The target is a sensory histidine-kinase / response regulator from Legionella.

Target sequence: MSYPIHILIVEDSEIAQMAIEASLAQHGCIVDVAHDAECALQKAHSHHYDVILMDINLGSGLDGFDLAAQIKSQSVLNKKTSIAAVTSHIEPEYRDKAKAVGMVGYFNKPFTHQHAEKIVGFVKNNQLVRILSHMK

Starting binder: MKLKEFKEKLLKAGDKYIDPKDRKKFKKEFKEDWKLYSSDDPDDEIFLDDNEKSLYLFAFASFLNTLMKYTPLDEEEFEEIAKELRDILKEFVD

The two are predicted to dock like this:
């Protein structure tokens, strides 16, 4: 009855991508990777994801906060998709901004197995909360 | 009413759906799932909605997801169990 969780990782570091992907695969997740904002937008336009893991610092161009806002406003498939930050920024104002723009979480790099367990569990529980909220 | 008491009532009500040999493992797994989120630390990685009703709903969802690992349910069976356990939820969110 359960379907695998589909996750989009937006991350420009190949080593960080591999670490996040490996941790999530141990939980049976199907993972897509976008190494920049343009790729992430194309994938979000074409596929639905259960959660998007977003680096705030994407090199040049759009930052992760701007990208998250664009996905929520422009993607028919992902306007309700949960977005969590995975980032090297430790300054409290970044965490506050993530919360203010409606992200569901903020994970400091390096992304660990425990981080993966936490976000996957949250996604599964949150999906069920939505179902339960509409019952009777 | 306290969230801990709610979780204990869920565990007791759930026993009839769980093979007796698996009950200890189920209880441990449910408590460990909650350990991931039951932090008063404002710096926790997940921004859990701190509304009391939302916390009880999340605990209820966590319980059901854990239960389904031990008893494969069709959609009708899931709805029956969810309705029964929701009566427990109503005691805490009224």
């Amino acid at each position: 009855m359960s379907y695998p969780i589909h996750i989009l990782i937006v991350e420009d570091s190949e080593i960080a991508q591999m670490a996040i992907e490996a941790s999530l695969a141990q939980h049976g997740c199907i993972v897509d990777v976008a190494h920049d904002a343009e790729c992430a937008l194309q994938k979000a336009h074409s596929h639905h994801y259960d959660v998007i893991l977003m680096d705030i610092n994407l090199g040049s161009g759009l930052d992760g906060f701007d990208l998250a806002a664009q996905i929520k406003s422009q993607s028919v498939l992902n306007k309700k998709t949960s977005i969590a930050a995975v980032t090297s920024h430790i300054e409290p104002e970044y965490r506050d901004k993530a919360k203010a723009v409606g992200m569901v979480g903020y994970f400091n790099k390096p992304f660990t197995h425990q981080h993966a367990e936490k976000i996957v569990g949250f996604v599964k529980n949150n999906q069920l909360v939505r179902i339960l909220s509409h019952m009777k | 009413m306290k969230l801990k008491e709610f979780k204990e009532k869920l565990l007791k009500a759930g026993d009839k759906y769980i093979d007796p040999k698996d009950r200890k493992k189920f209880k441990k797994e449910f408590k460990e799932d909650w350990k991931l989120y039951s932090s008063d630390d404002p710096d926790d990685e997940i921004f859990l909605d701190d509304n009391e009703k939302s916390l009880y709903l999340f605990a209820f969802a966590s319980f059901l997801n854990t239960l389904m690992k031990y008893t494969p349910l069709d959609e009708e069976e899931f709805e029956e169990i969810a309705k029964e356990l929701r009566d427990i939820l109503k005691e805490f969110v009224d």

All structures and binding outcomes here are predictions, untested by experiment.

## Variant 1: P42Y, S62Y

The P42Y/S62Y mutant should bind the target less avidly than the starting binder, our initial working design. On binder helix 3, Y62 gains a backbone hydrogen bond to target N125, which S62 only grazed. In the loop, Y42 loses proline's backbone hydrogen bond to target R95. Binder helix 2 also gives up contacts with target E117, G121 and N125, which may outweigh the gain. Neither substitution is kept.

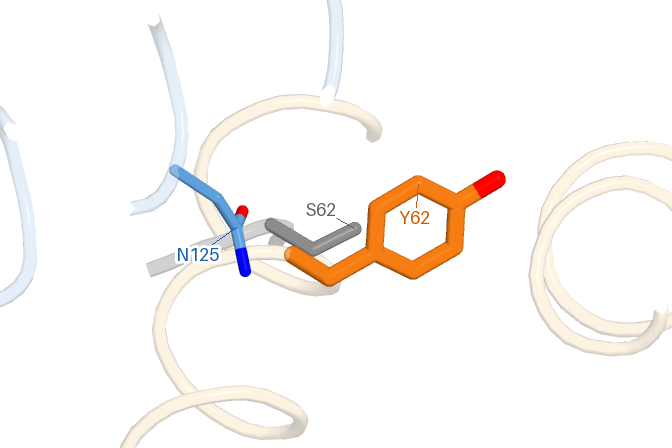
S62Y beside target N125, with the old side chain in gray, the new one in orange and target residues in blue. The close-ups each come from a single predicted structure, whose polar contacts are dashed; some don't hold up in repeat predictions, and the text doesn't count them.

## Variant 2: W34V

For the W34V variant, the predicted strength of binding shrinks. Neither residue at this helix 2 position holds a steady target contact. Nearby, however, binder L36 leaves target E117, and binder Y37 loses its hydrogen bond to the backbone of target K118. The bulky tryptophan may support the helix from within the binder, so W34 stays.

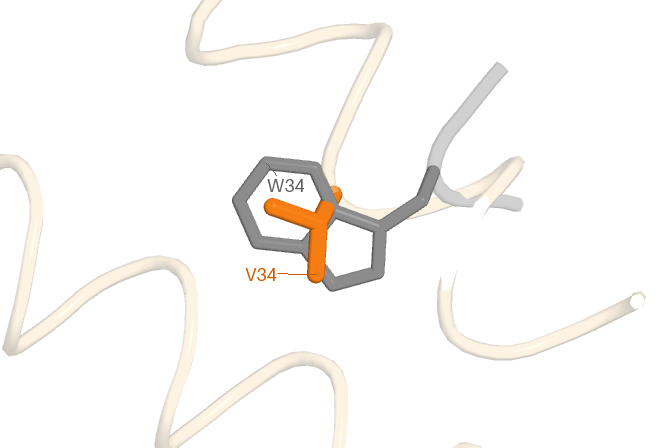
W34V, with no target residue close enough to draw.

## Variant 3: L36M, P42S

Per the model, L36M with P42S probably boosts affinity for the target. On helix 2, M36 rests against target E117 and K118 as leucine did, though without the backbone hydrogen bond. S42 drops proline's bond to target R95. Binder E45 gains packing against target K118, while binder D44 loses its salt bridge there. Flexible methionine may fit those long side chains better, but the contacts do not clearly explain the gain. Both substitutions enter the working design.

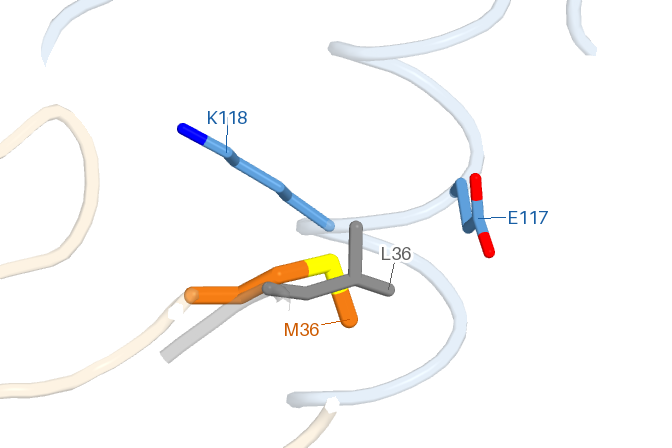
L36M beside target E117 and K118.

## Variant 4: D43E, E45I

The D43E/E45I mutant should bind less avidly than the working design. The longer E43 loses the loop's salt bridge to target R95. In the binder's strand, I45 preserves backbone pairing with target Y106 but cannot make glutamate's hydrogen bond to target H115 or salt bridge to K118. Binder D44 picks up contacts with target F107, N108 and H115, apparently too little compensation. The pair is dropped.

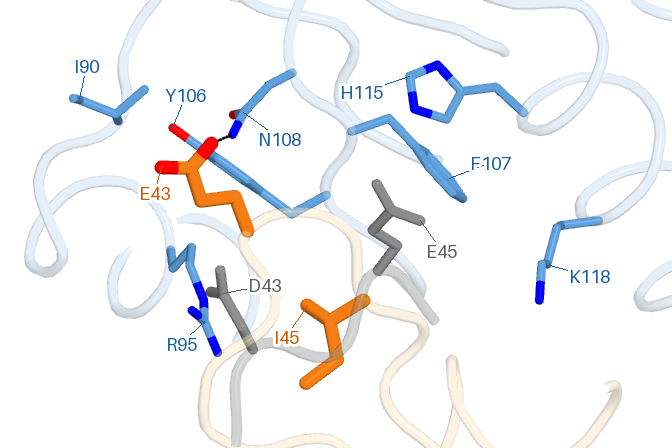
D43E and E45I near target R95, Y106, H115 and K118.

## Variant 5: N65Y, K90A

For the N65Y/K90A variant, predicted binding strength shrinks sharply, and no reliable complex emerges. On binder helix 3, N65 hydrogen-bonds to target N125 and the backbone of K124, whereas K90 on helix 4 only brushes target K136. Replacing a compact amide with a large ring is the likelier cause, though it is not tested alone. Neither change is kept.

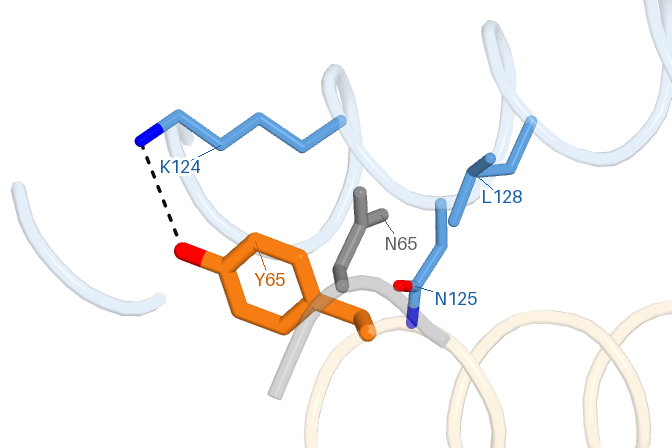
N65Y near target K124, N125 and L128.

## Variant 6: D44N, A61L, L64F

Per the model, D44N, A61L and L64F together probably lower affinity greatly, leaving the binder's placement uncertain. In the working design, D44 makes a backbone hydrogen bond to target R95. On helix 3, A61 sits against target N125 and L128, and L64 against target L128 and L132. Enlarging both may crowd the helices apart, although D44N could contribute. The set is discarded.

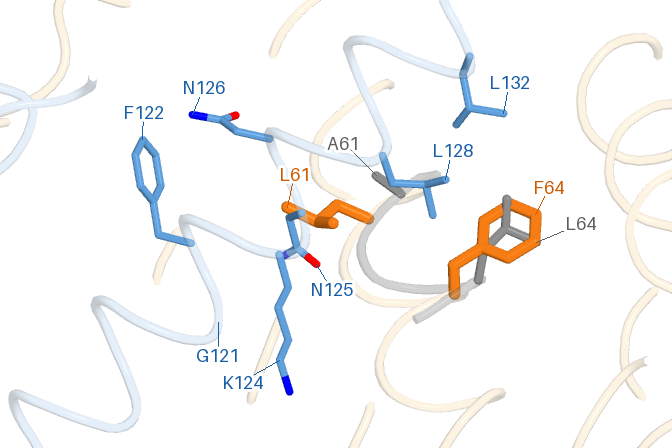
A61L and L64F laid onto the earlier design's pose, near target N125, L128 and L132.

## Variant 7: Y37H, I46T

The Y37H/I46T mutant should bind far less avidly, and it has no dependable docking. Binder Y37 lies against target K118 and F122 and hydrogen-bonds to their backbones, while strand residue I46 covers target F107 and F122. Smaller, more polar replacements plausibly leave this aromatic patch poorly buried. The working design stands.

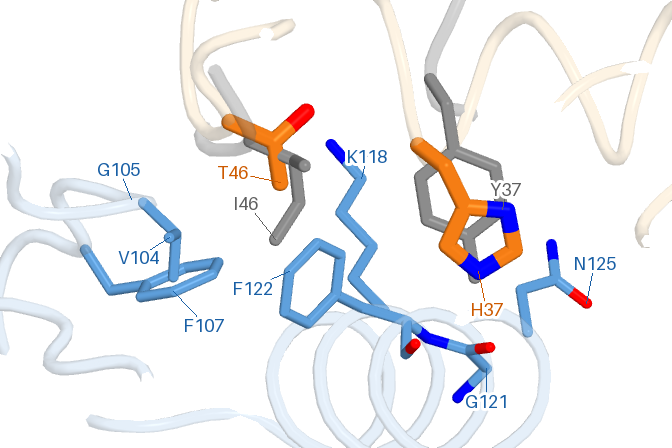
Y37H and I46T near target F107, K118 and F122.

## Variant 8: D44G

For the D44G variant, the computed strength of binding grows. The backbone hydrogen bond from this strand position switches from target R95 to K118. Binder D41 gains a salt bridge to target K118 and binder Y37 engages target G121, while binder E45 releases target F107, H115 and K118. Glycine's backbone freedom probably lets the loop and strand settle differently. This lone substitution earns the credit and is carried forward.

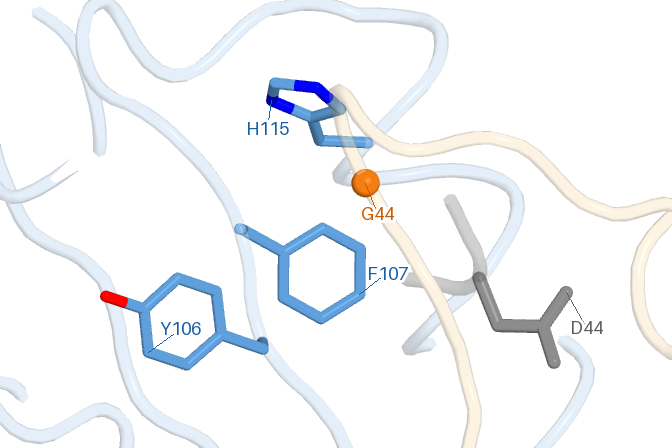
D44G near target Y106, F107 and H115, with the old binder laid onto the new pose.

## Variant 9: D43E, E45D, A82G

Per the model, D43E, E45D and A82G together probably lower affinity. E43 retains backbone pairing with target N108 but loses aspartate's hydrogen bonds to target H115. D45 preserves both the salt bridge to target R95 and the pairing with Y106. On helix 4, G82 loses a faint contact with target L132 and M135, and binder F78 leaves target L128. The longer acid at 43 and a helix-loosening glycine are both suspects. None is adopted.

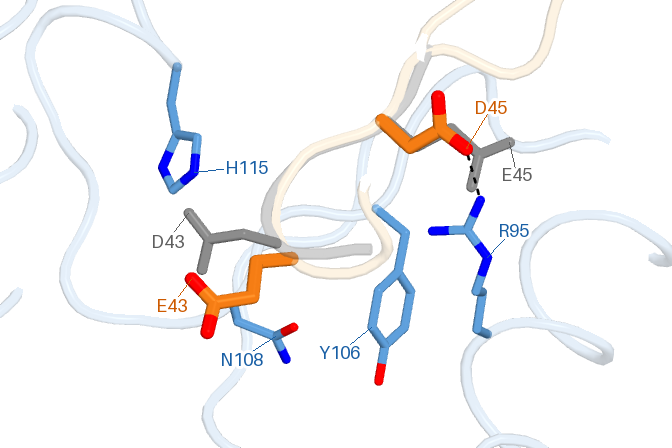
D43E and E45D near target R95, Y106, N108 and H115.

## Variant 10: F58M, N65R, F78Y

The F58M/N65R/F78Y mutant should bind far less avidly than the working design. M58 still meets target F122 and N125. R65 lies along the target helix and hydrogen-bonds to N125, but loses the bond to the K124 backbone. Y78 abandons target L128, and binder L48 comes off target F122. Poorer hydrophobic burial and the lost bond may both matter. The variant is set aside.

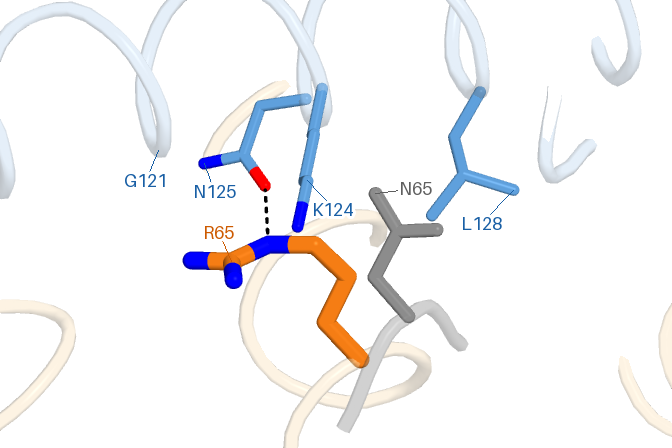
N65R near target K124, N125 and L128.

## Variant 11: G44I, F47Q, F60K

For the G44I/F47Q/F60K variant, predicted binding strength shrinks steeply, with no trustworthy pose. Binder F47 normally nestles among target R95, A98, K99 and the V104–Y106 stretch, while F60 covers target L132. Polar replacements probably suit these sites poorly, and branched isoleucine may restrict the backbone where G44 bonds to target K118. The effects cannot be separated, and none is kept.

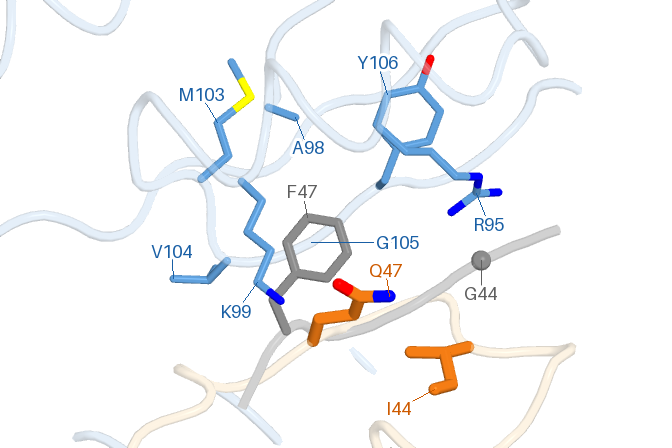
G44I and F47Q, with target R95, A98, K99 and M103–Y106.

## Variant 12: F47H, F58M, A61M

Per the model, F47H, F58M and A61M together probably lower affinity severely, and the complex is unresolved. Histidine offers a smaller, more polar ring to the F47 pocket. M58 removes an aromatic partner of target F122, and M61 adds bulk where alanine sits close to target N125 and L128. Any of these could be responsible, so the working design is unchanged.

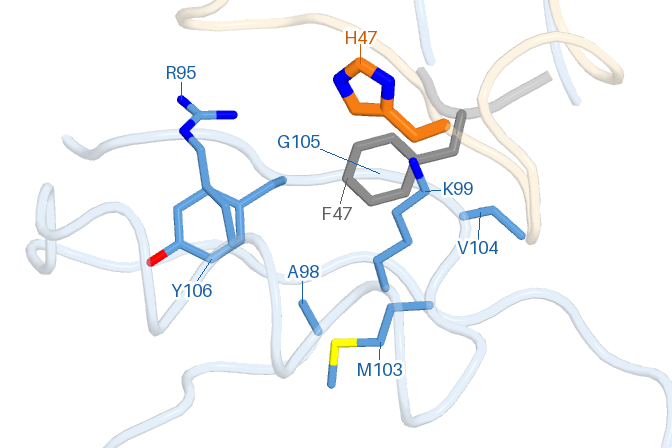
F47H near target R95, A98, K99 and M103–Y106.

## Variant 13: M36E, F47L, N65Q

The M36E/F47L/N65Q mutant should bind much less avidly, and the model cannot place it with confidence. E36 puts an acid where methionine touched target E117. L47 remains hydrophobic but lacks the flat ring, and Q65 lengthens the amide that bonded to target K124 and N125. Repulsion, poorer pocket filling and misplaced hydrogen bonds are all plausible. The substitutions are dropped.

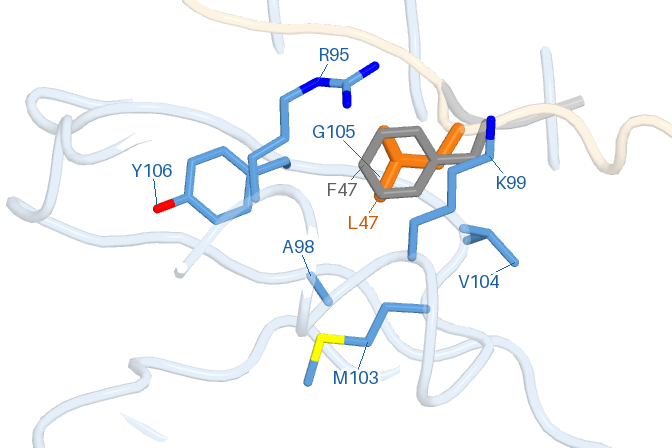
F47L near target R95, A98, K99 and M103–Y106.

## Variant 14: E32R, D40E

For the E32R/D40E variant, predicted binding strength grows substantially. Neither original residue has a steady target contact, nor does E40 in the loop. R32 reaches from helix 2 to form a salt bridge with target E117. This charge reversal is the likely driver, though it is not isolated. The gain comes despite binder D33 approaching the like-charged target E117 and binder Y37 losing its hydrogen bonds to the target backbone. Both substitutions join the working design.

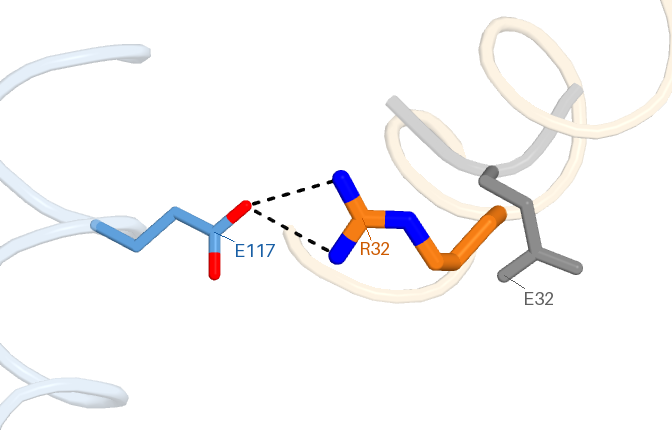
E32R beside target E117.

## Variant 15: M1S, F60L, R86L

Per the model, M1S, F60L and R86L together probably boost affinity. Binder position 1 makes no lasting contact either way, and L60 covers target L132 as phenylalanine did. On helix 4, L86 trades arginine's hydrogen bond to the target M135 backbone for packing against that residue. Binder A82 also reaches target M135, and binder F58 gains target V129. A more continuous hydrophobic surface may explain the result. All three are carried forward.

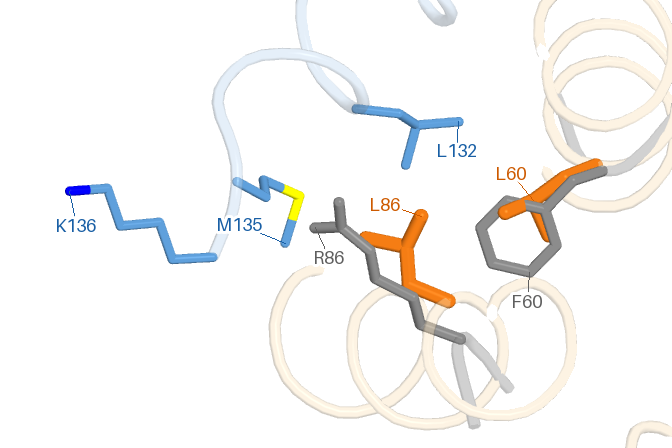
F60L and R86L near target L132, M135 and K136.

## Variant 16: E45V, E77S

The E45V/E77S mutant should bind about as avidly as the working design. V45 swaps the salt bridge to target R95 for packing and keeps backbone pairing with target Y106. Binder D41 loses its salt bridge to target K118, while position 77 on helix 4 stays out of steady contact. Charge at 45 therefore looks dispensable in this setting. With no clear gain, neither change is adopted.

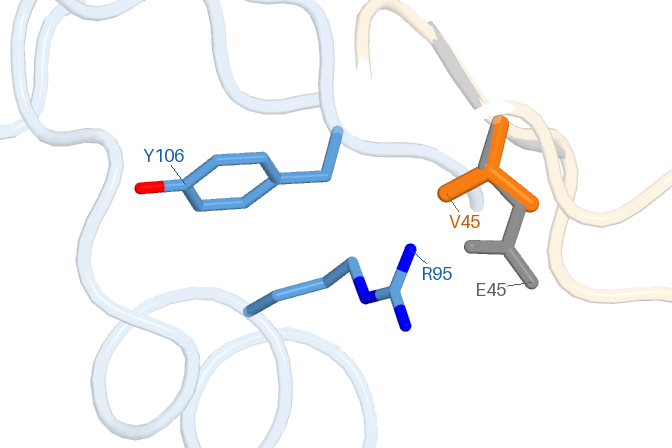
E45V beside target R95 and Y106.

## Variant 17: Y37N, F58I

For the Y37N/F58I variant, computed binding strength shrinks markedly. N37 touches target N125 instead of G121. I58 makes a backbone hydrogen bond to target N125 but loses phenylalanine's packing against target F122, N125 and V129. Binder S42 and D43 also detach from target N108. Removing both rings probably leaves a gap that new strand contacts cannot offset. The pair is discarded.

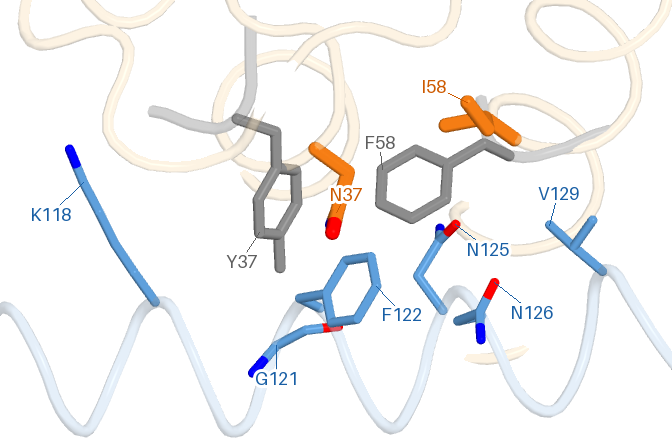
Y37N and F58I near target G121, F122, N125 and V129.

## What the predictions favor

The best design is variant 15, carrying M1S, E32R, L36M, D40E, P42S, D44G, F60L and R86L. It has a confidently modelled interface and is predicted to bind far better than the starting binder.

Final binder: SKLKEFKEKLLKAGDKYIDPKDRKKFKKEFKRDWKMYSSEDSDGEIFLDDNEKSLYLFALASFLNTLMKYTPLDEEEFEEIAKELLDILKEFVD

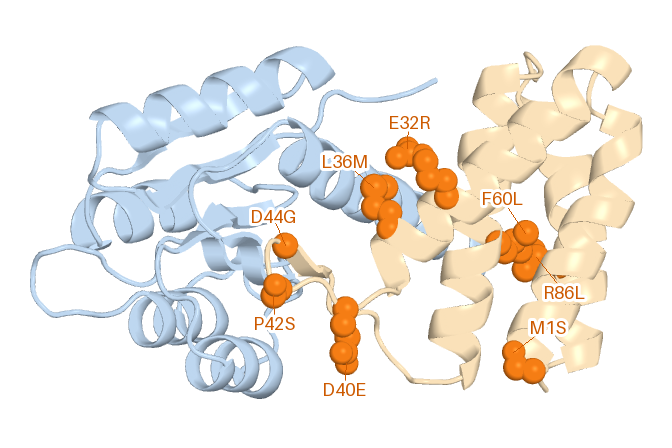
The final complex, with the target in pale blue, the binder in pale orange and side chains that differ from the start as orange spheres.

Along the target's V104–N108 edge, the predictions favor backbone pairing, with aspartate at binder position 43 and glycine at 44. Position 45 can be glutamate or valine. Binder F47 fills the adjacent pocket, and every variant replacing it fares much worse, though always alongside other changes.

Along the target's E117–M135 stretch, they favor arginine at binder position 32 opposite target E117, with M36 alongside. Binder Y37, I46 and F58 supply rings and hydrophobic bulk around target G121 and F122. A small residue at binder 61 and asparagine at 65 suit target N125, while binder L60, L64, F78 and L86 cover target L128, L132 and M135.

The predictions argue against enlarging binder positions 61 and 65, lengthening D43, or making the hydrophobic contacts polar, although these lessons come from combined substitutions. They also caution against shrinking binder W34, which appears to matter without a steady target contact of its own.